A binder for this site had to settle against a largely helical surface where long, positively charged arginines lie close to exposed hydrophobic side chains. Charged groups are costly to pull out of water without a partner, while hydrophobic ones favor being covered. The target was an HTH gntR-type domain-containing protein from Streptomyces, and the binder was a helical miniprotein of 65 residues. All structures and binding effects described here were computed, and however plausible, none was measured.

Target sequence: MSQQASPRGTFLKIAEVVKAQIESDPAMAELPSAADLMRDHGVSRGVALRVFGALQSDGVAEPVPGGRWRVVREGQREDRRPLAERIADIIADDRLDVGAEFPSASALSVKFGVSRPTVSKALDKLEAAGWLSEGSQGKVRTVRAVPSREERLQR

Starting binder sequence: SPREEAEEQAFLMRIIAEGNALETVDELRALKRRGMAAVRADPNMTDEALRIVRDFVDDPIEAAQ

In silico complex, binder last:
């Protein structure tokens, strides 16, 4: 993994440096700017933005409109999206195709730490949106459509 | 302008966040097409933005192949 000399390997190394700074300085509330990263590490703007992307993906930072990126500490990294959106991610995460079996309400209840009625309401929303088949007793739902990346990002 | 620069960066970060969530070459190719088309369609976007989208997406595509 560390054998690649590609830009991907470069920004990952910088992301690890920034993570170490965050861990070593509890008072650090904001990330370096893109210009700071470019200057300090001798990299392009594209590489600096990919550092931000890596930190965001790891849940360590988040963008602030009009300002510097904010450091996210442990306990602030929870996924706050509506449950239906979190459950819909399974289609992409598990690489399910149209017609594939979707996890049962019981499995989802365990996975997300919520009650079966709460899961059922979320599954009903996904059915109404066209992603899953109708629920029925004794049958798992199936995937009817895969959300486009645009549709998921617009939500 | 500072406003245009901020809007461009916000767009680029949305593309990067999308790409970081993707796992397949086909998804990445679709993101590349959409991202580059959006940059080309917006007269306020720079040529640098186009290169950033291209380079960002091409890297994981090449690594997966």
């Amino acid at each position: 993994m560390s054998q690649q000399a590609s830009p991907r390997g470069t920004f990952l190394k910088i992301a690890e440096v920034v993570k170490a700074q965050i861990e070593s300085d509890p008072a650090m509330a904001e990330l370096p700017s893109a210009a700071d990263l470019m200057r300090d590490h001798g990299v392009s703007r594209g590489v600096a933005l990919r550092v931000f992307g890596a930190l965001q993906s790891d849940g360590v930072a988040e963008p602030v409109p009009g300002g510097r990126w904010r450091v996210v500490r442990e306990g602030q990294r929870e996924d706050r999206r509506p449950l239906a959106e979190r459950i819909a991610d399974i289609i992409a995460d598990d690489r399910l195709d149209v017609g594939a079996e979707f996890p049962s309400a019981s499995a989802l209840s365990v996975k997300f730490g919520v009650s079966r009625p709460t899961v059922s309401k979320a599954l009903d929303k996904l059915e109404a949106a066209g992603w899953l088949s109708e629920g029925s007793q004794g049958k798992v739902r199936t995937v009817r459509a895969v959300p486009s990346r645009e549709e998921r990002l617009q939500r | 302008s500072p406003r245009e620069e901020a809007e461009e960066q916000a767009f680029l970060m949305r593309i990067i966040a999308e790409g970081n969530a993707l796992e397949t070459v086909d998804e990445l190719r679709a993101l590349k097409r959409r991202g580059m088309a959006a940059v080309r369609a917006d007269p306020n976007m720079t040529d640098e933005a186009l290169r950033i989208v291209r380079d960002f997406v091409d890297d994981p595509i090449e690594a997966a192949q």

At the start, the binder's first helix laid Gln9, Leu12, Met13 and Ile16 against the target's Leu49, with Met13 also reaching Phe52 and Trp69. On the same helix, Glu8 formed a salt bridge with the target's Arg45, and Asn20 hydrogen-bonded to the backbone of Gly53. From the binder's third helix, Glu48 paired with Arg45, Ile52 rested on Gly46, Phe56 lay against Arg50, and Asp59 met both Arg50 and Arg8.

The first round made the replacement R29E on the binder's second helix, where the arginine had no steady contact with the target. Predicted affinity fell. The glutamate found no partner either, although the binder shifted its pose and its Ala63 came against the target's Arg8. The charge reversal may have acted within the binder itself, and the starting design was kept.

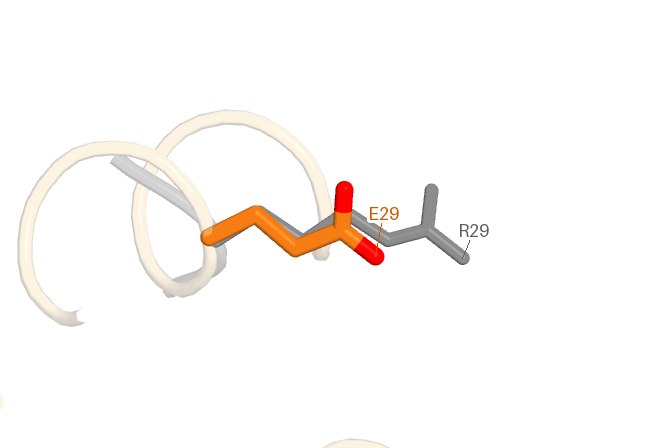
The R29E site, with no target residue near enough to draw; in close-ups the old side chain is gray, the new one orange and target residues blue. Dashes in these pictures mark polar contacts in a single prediction; the text goes by what most predictions agree on, which may be fewer bonds.

Round 2 tried D26E, lengthening an aspartate on the second helix that also made no lasting contact with the target. The variant was predicted to bind better and became the best design so far. Glu26 stayed out of the interface, so the contacts did not explain the gain. Glutamate generally suits a helix better than aspartate does, and it may have steadied the fold.

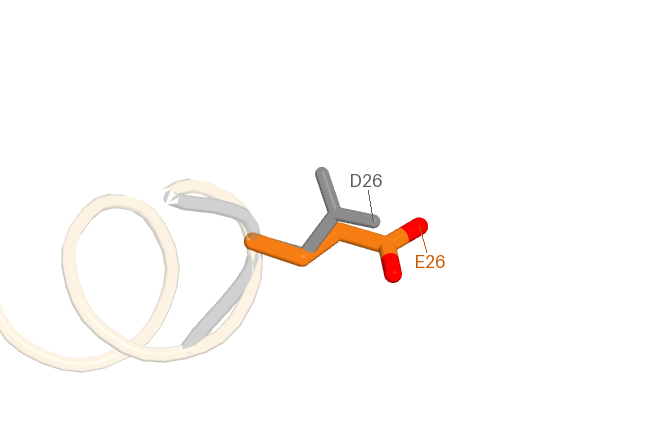
D26E, with the old binder laid onto the new pose and no target residue close enough to show.

In round 3, R29E was made on the design carrying Glu26, with Arg29 still free of steady target contacts. Predicted affinity fell sharply. Glu29 again engaged nothing on the target. Positions 26 and 29 lie about a helical turn apart, so on both backgrounds the replacement may have turned an attraction within the binder into a repulsion between acids.

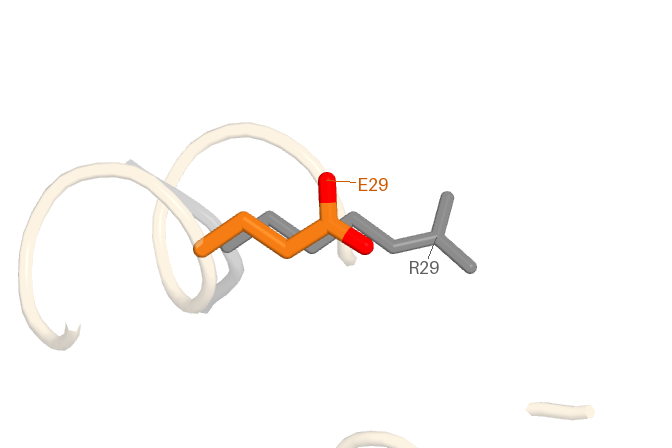
R29E on the Glu26 design, with no target residue within drawing range.

Round 4 brought F56E to the third helix, replacing the ring that lay against the target's Arg50. This design was predicted to bind far worse, and it could not be placed on the target with confidence. An acid might seem a natural partner for arginine, but a phenyl ring offers a broad face for the arginine's chain and flat charged head. Glutamate probably could not stand in for that surface.

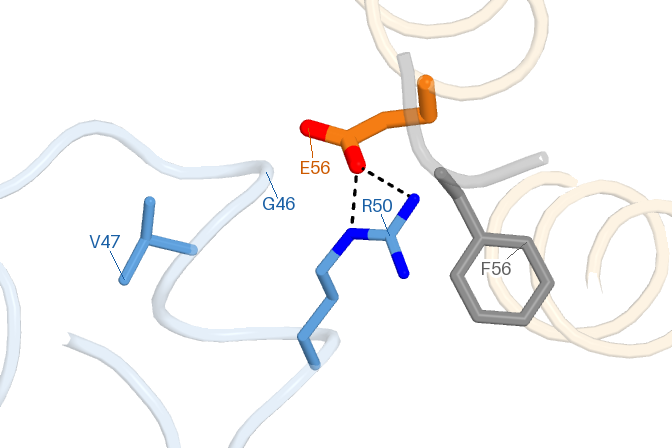
F56E beside the target's Gly46, Val47 and Arg50.

The same phenylalanine, with its contact to Arg50, was changed by F56I in round 5. There was a large fall in predicted affinity. Ile56 only grazed Arg50, and although the binder's Asp59 gained contact with the target's Pro7, its Glu48 no longer lay closely against Arg45. Hydrophobic character alone was apparently not enough, perhaps because a branched side chain lacks the ring's reach and flat shape.

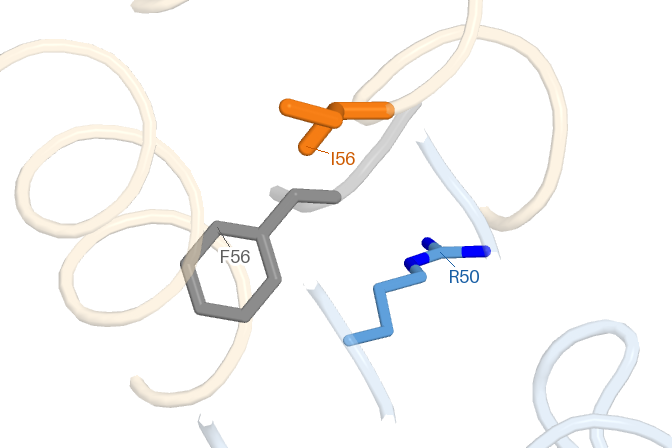
F56I and the target's Arg50.

Round 6 tested A17V on the first helix, where the alanine just brushed the target's Gln56. The variant was predicted to bind much worse. Val17 did settle against Gln56 and Trp69, but the packing between the binder's Glu48 and the target's Arg45 was lost. The extra bulk may have nudged the binder out of its fit elsewhere, and valine is also less comfortable in a helix than alanine.

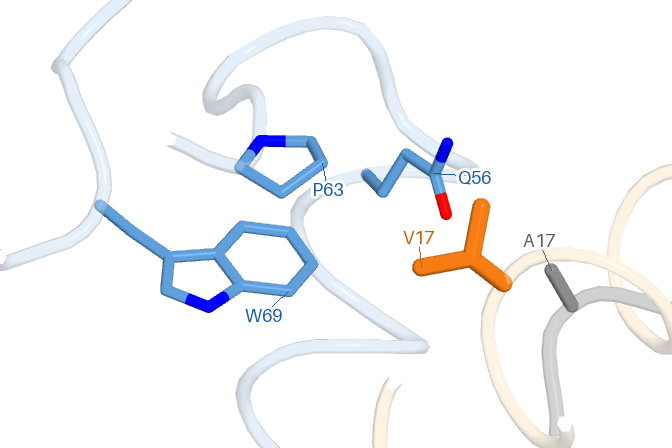
A17V with the target's Gln56, Pro63 and Trp69.

In round 7, E48S replaced the third-helix glutamate that both lay along the target's Arg45 and formed a salt bridge with it. Predicted affinity fell steeply, and no reliable binding arrangement emerged. Serine is short and neutral, so it presumably supplied neither the reach nor the charge. This replacement alone could not separate the two.

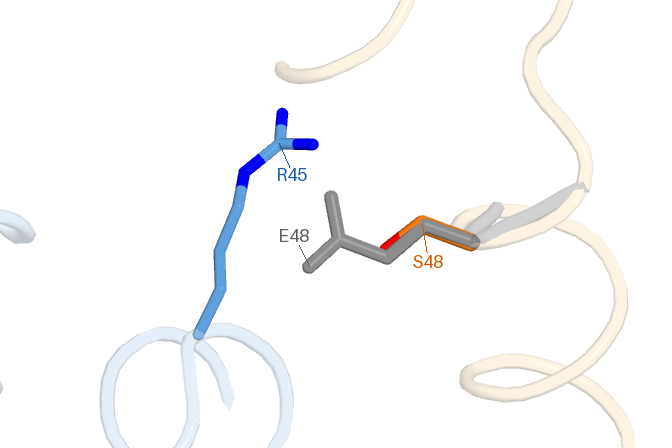
E48S near the target's Arg45, with the variant laid onto the earlier design's pose.

Round 8 made N20T on the first helix. In the best design so far, this asparagine hydrogen-bonded to the target's Ser57 and to the backbone of Gly53. The change was predicted to make binding far worse. Thr20 held no steady contact with the target, and the binder moved to a different pose. Threonine is polar too, but its hydroxyl sits closer to the backbone and probably could not reach the amide's partners.

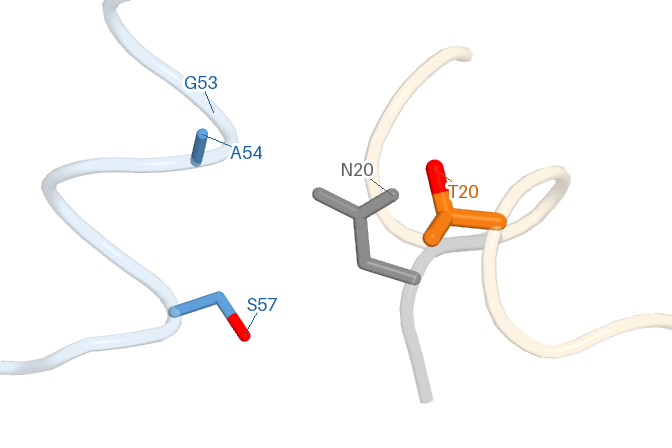
N20T alongside the target's Gly53, Ala54 and Ser57.

L12D followed in round 9, at a first-helix leucine that rested against the target's Leu49. Predicted affinity fell by a wide margin, and the binder's placement became uncertain. Two leucines can shield each other from water, whereas aspartate is shorter and strongly hydrated. The likely cost was a lost hydrophobic contact, together with a charge pressed toward a nonpolar surface.

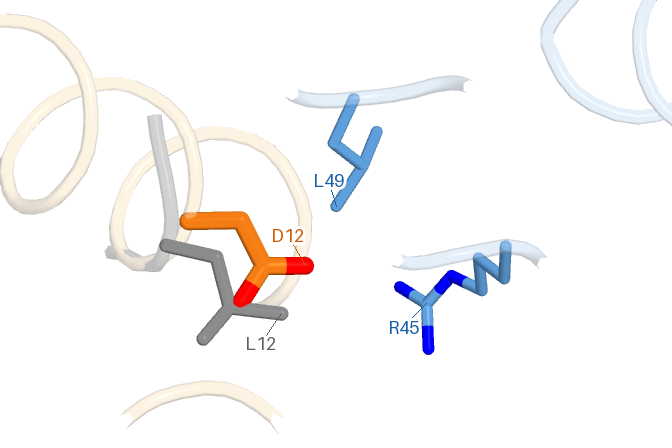
L12D with the target's Arg45 and Leu49, the variant superimposed on the earlier design's pose.

Round 10 introduced A63M near the end of the third helix, where the alanine made glancing contact with the target's Arg8. The resulting design was predicted to bind far worse. Met63 touched Arg8 just as lightly, so the longer hydrophobic chain added nothing evident to the interface. The contacts did not account for a loss of this size.

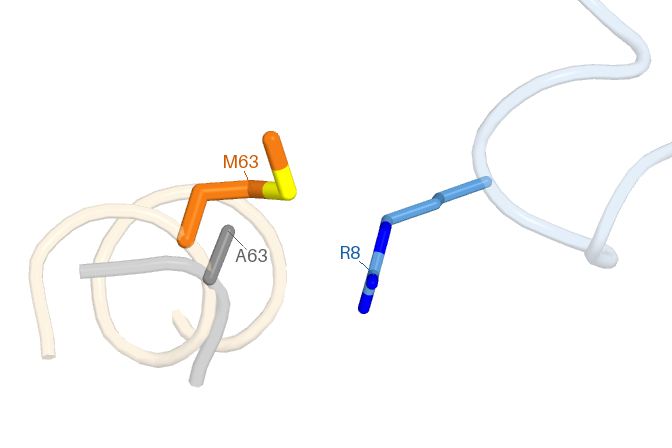
A63M next to the target's Arg8.

In round 11, L12R put a positive charge in place of the binder's leucine that met the target's Leu49. Again predicted affinity fell heavily, with no dependable pose for the complex. Repulsion from the target's nearby Arg45 may have contributed. Since aspartate had also fared badly here, the simpler inference was that this position needed a nonpolar side chain against Leu49.

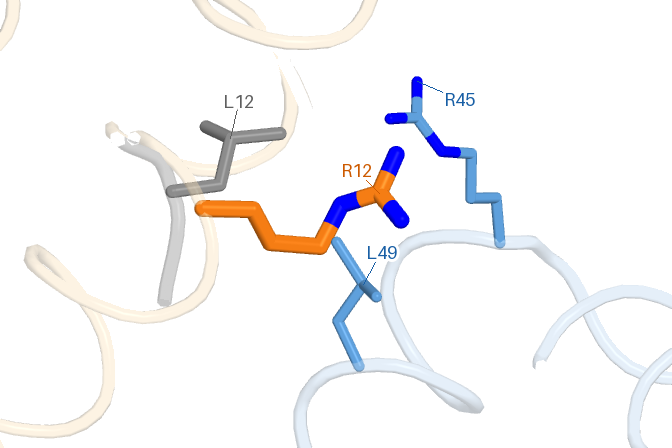
L12R near the target's Arg45 and Leu49, with the variant overlaid on the earlier design's pose.

Round 12 made D59I on the third helix. The aspartate lay against the target's Arg8 and Arg50, hydrogen-bonding to the backbone of Arg8 and forming a salt bridge with Arg50. The variant was predicted to bind much worse, and its position on the target was left unresolved. An isoleucine side chain can make neither polar interaction, and it probably left the two arginines without an acid to balance them.

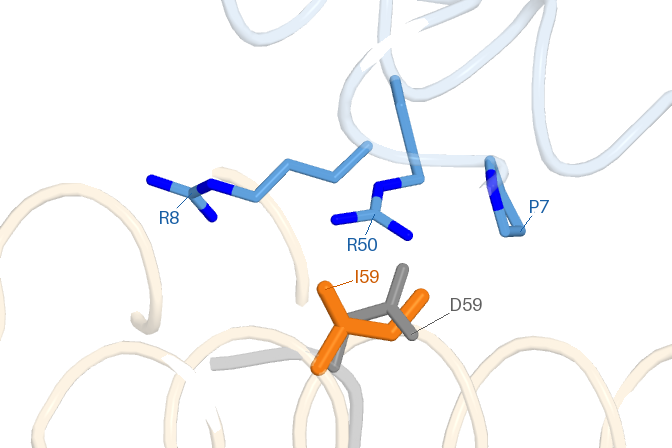
D59I among the target's Pro7, Arg8 and Arg50.

Round 13 tried E48Q, exchanging the acid that was paired with the target's Arg45 for an amide. A steep fall in predicted affinity followed, and the complex could not be modelled confidently. Glutamine keeps nearly the same length and shape as glutamate and can still form hydrogen bonds. That pointed to the negative charge as the important feature, consistent with the serine result.

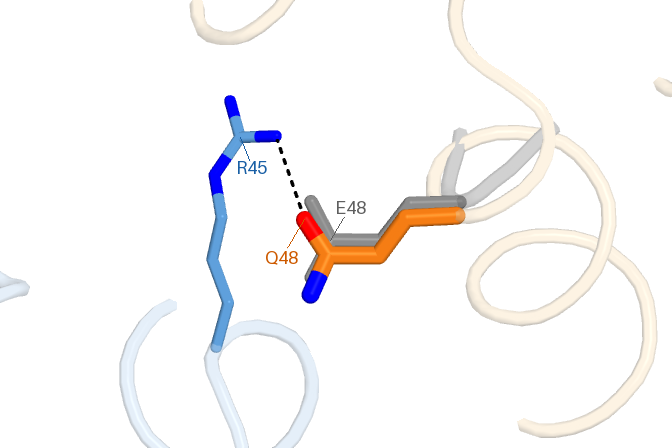
E48Q and the target's Arg45.

With F56G, round 14 removed the whole side chain that had lain against the target's Arg50. The design was predicted to bind worse, though the loss was smaller than with glutamate or isoleucine. Gly56 hardly met Arg50, while the binder's Asp59 gained a salt bridge with the target's Arg8, which may have offset part of the cost. All three replacements were consistent with a need for the ring, and an empty space may have been easier to accommodate than an ill-suited side chain.

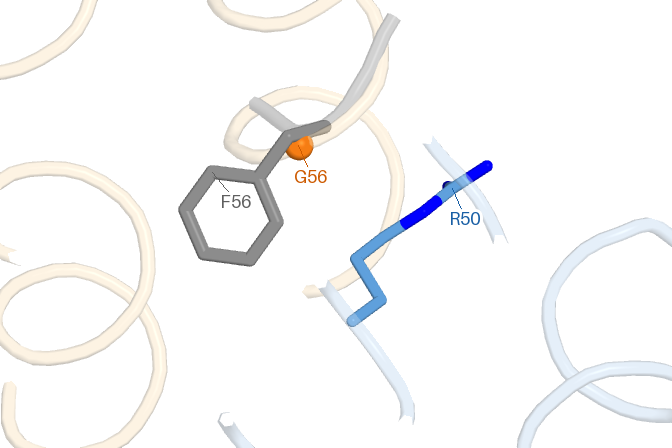
F56G facing the target's Arg50.

Round 15 tested D59Y, replacing the aspartate that held the backbone of the target's Arg8 and bridged to Arg50. Predicted affinity fell greatly. Tyr59 hydrogen-bonded to Arg8 and lay against the target's Arg8, Phe11 and Arg50, but the salt bridge was gone. Taken with the isoleucine result, this suggested that a compact acid mattered more here than a broader area of contact.

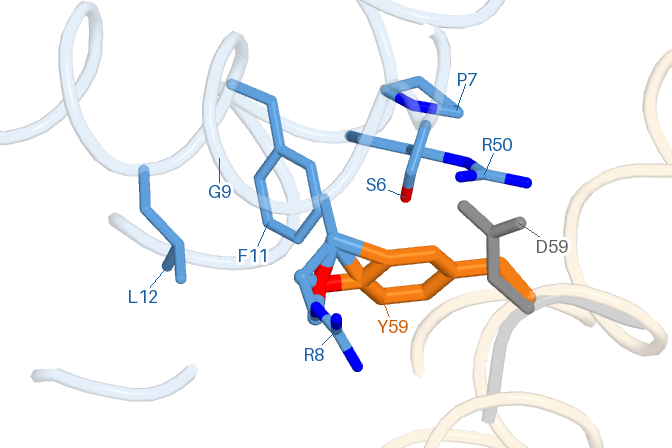
D59Y with the target's Arg8, Phe11, Arg50 and neighboring residues.

In round 16, P60N replaced a third-helix proline that had no steady contact with the target. Predicted affinity rose, and this design, carrying both Glu26 and Asn60, became the best design so far. Asn60 hydrogen-bonded to the target's Arg8, and the neighboring Asp59 gained a salt bridge with the same arginine. The amide gave Arg8 a polar partner, and removing proline may also have let the helix adopt a more regular shape. The replacement did not separate these effects.

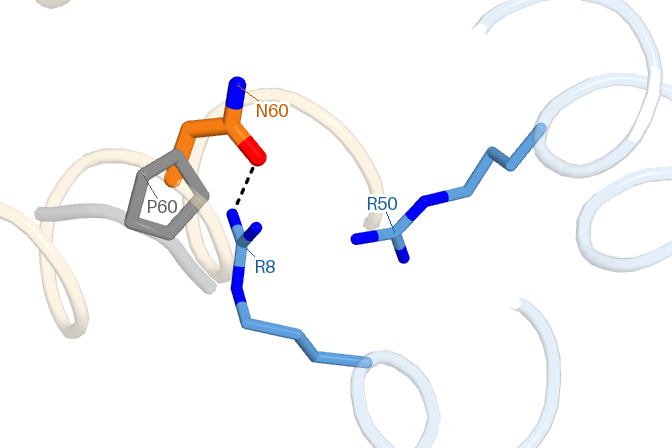
P60N with the target's Arg8 and Arg50.

Round 17 applied E48M to the updated design, at the glutamate that lay along the target's Arg45 and paired with its charge. The variant was predicted to bind far worse and had no trustworthy placement on the target. Methionine is long enough to lie beside an arginine but cannot form a salt bridge. Serine, glutamine and methionine differ in size and polarity yet are all neutral, which made the missing charge the likeliest common cause.

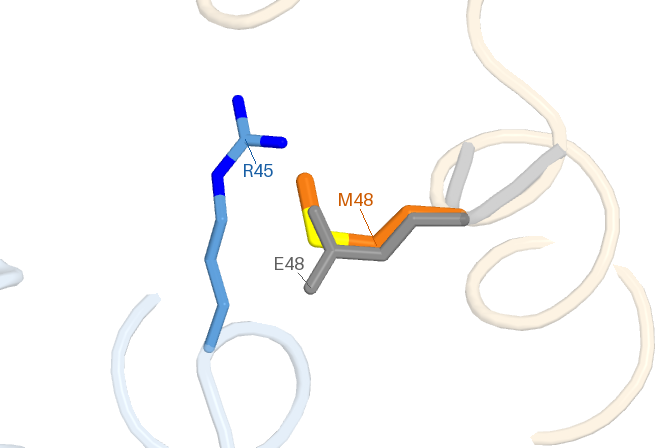
E48M near the target's Arg45, with the variant placed on the earlier design's pose.

Round 18 made A63E, at an alanine that by then rested against the target's Arg8. Predicted affinity was essentially unchanged, and the replacement was not carried forward. Glu63 kept the contact and added a salt bridge with Arg8, while the binder's Ile16 lost contact with the target's Arg50. These changes may have cancelled, or another acid may have offered little to an arginine already served by Asp59 and Asn60.

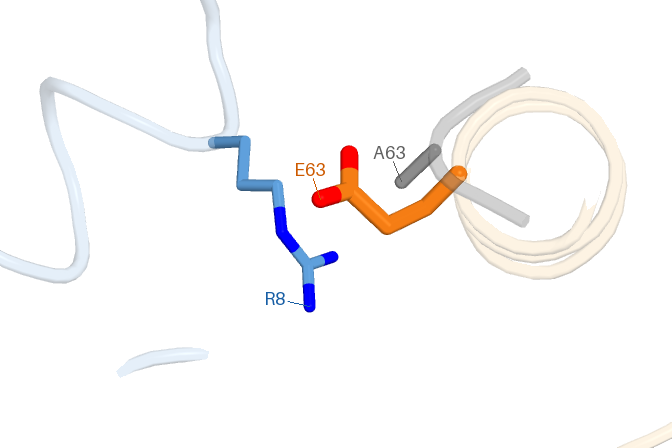
A63E beside the target's Arg8.

The best design overall was the one from round 16, which differed from the start only by D26E and P60N. It was predicted to bind far better than the starting design, and its interface was modelled with confidence.

Final binder sequence: SPREEAEEQAFLMRIIAEGNALETVEELRALKRRGMAAVRADPNMTDEALRIVRDFVDDNIEAAQ

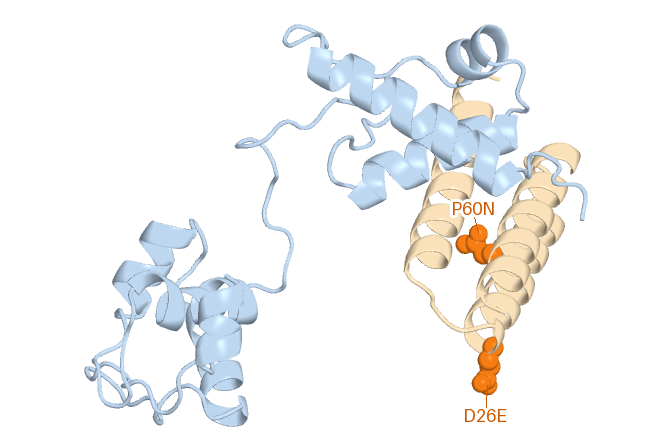
The whole final complex, with the target in pale blue, the binder in pale orange and the side chains that differ from the start as orange spheres.

Taken together, the predictions favored a binder that covered the target's Leu49 with nonpolar side chains and met its arginines with well-placed acids. On the first helix, Leu12 tolerated neither charge that was tried. Gln9, Met13 and Ile16 completed the cover over Leu49, and Glu8 paired with Arg45, though none of these was varied. On the third helix, the preference was for a negative charge at position 48 facing Arg45, an aromatic ring at 56 against Arg50, and a compact acid at 59 between Arg50 and Arg8. Asparagine was favored over proline at 60, where it hydrogen-bonded to Arg8. Ile52, also untested, rested against Arg45 and Gly46.

Around this core, the predictions favored a small alanine at binder position 17 and asparagine over threonine at 20, although Asn20's hydrogen bonds were not among the final design's contacts. Position 63 accepted alanine or glutamate but not methionine. Away from the interface, glutamate at 26 and arginine at 29 were preferred, possibly for the sake of the binder's own fold. The changes to avoid, in these models, were neutralizing the acids at 48 and 59, putting a charge against Leu49, removing the ring at 56, and adding bulk at 17, 59 or 63 merely to touch more of the target.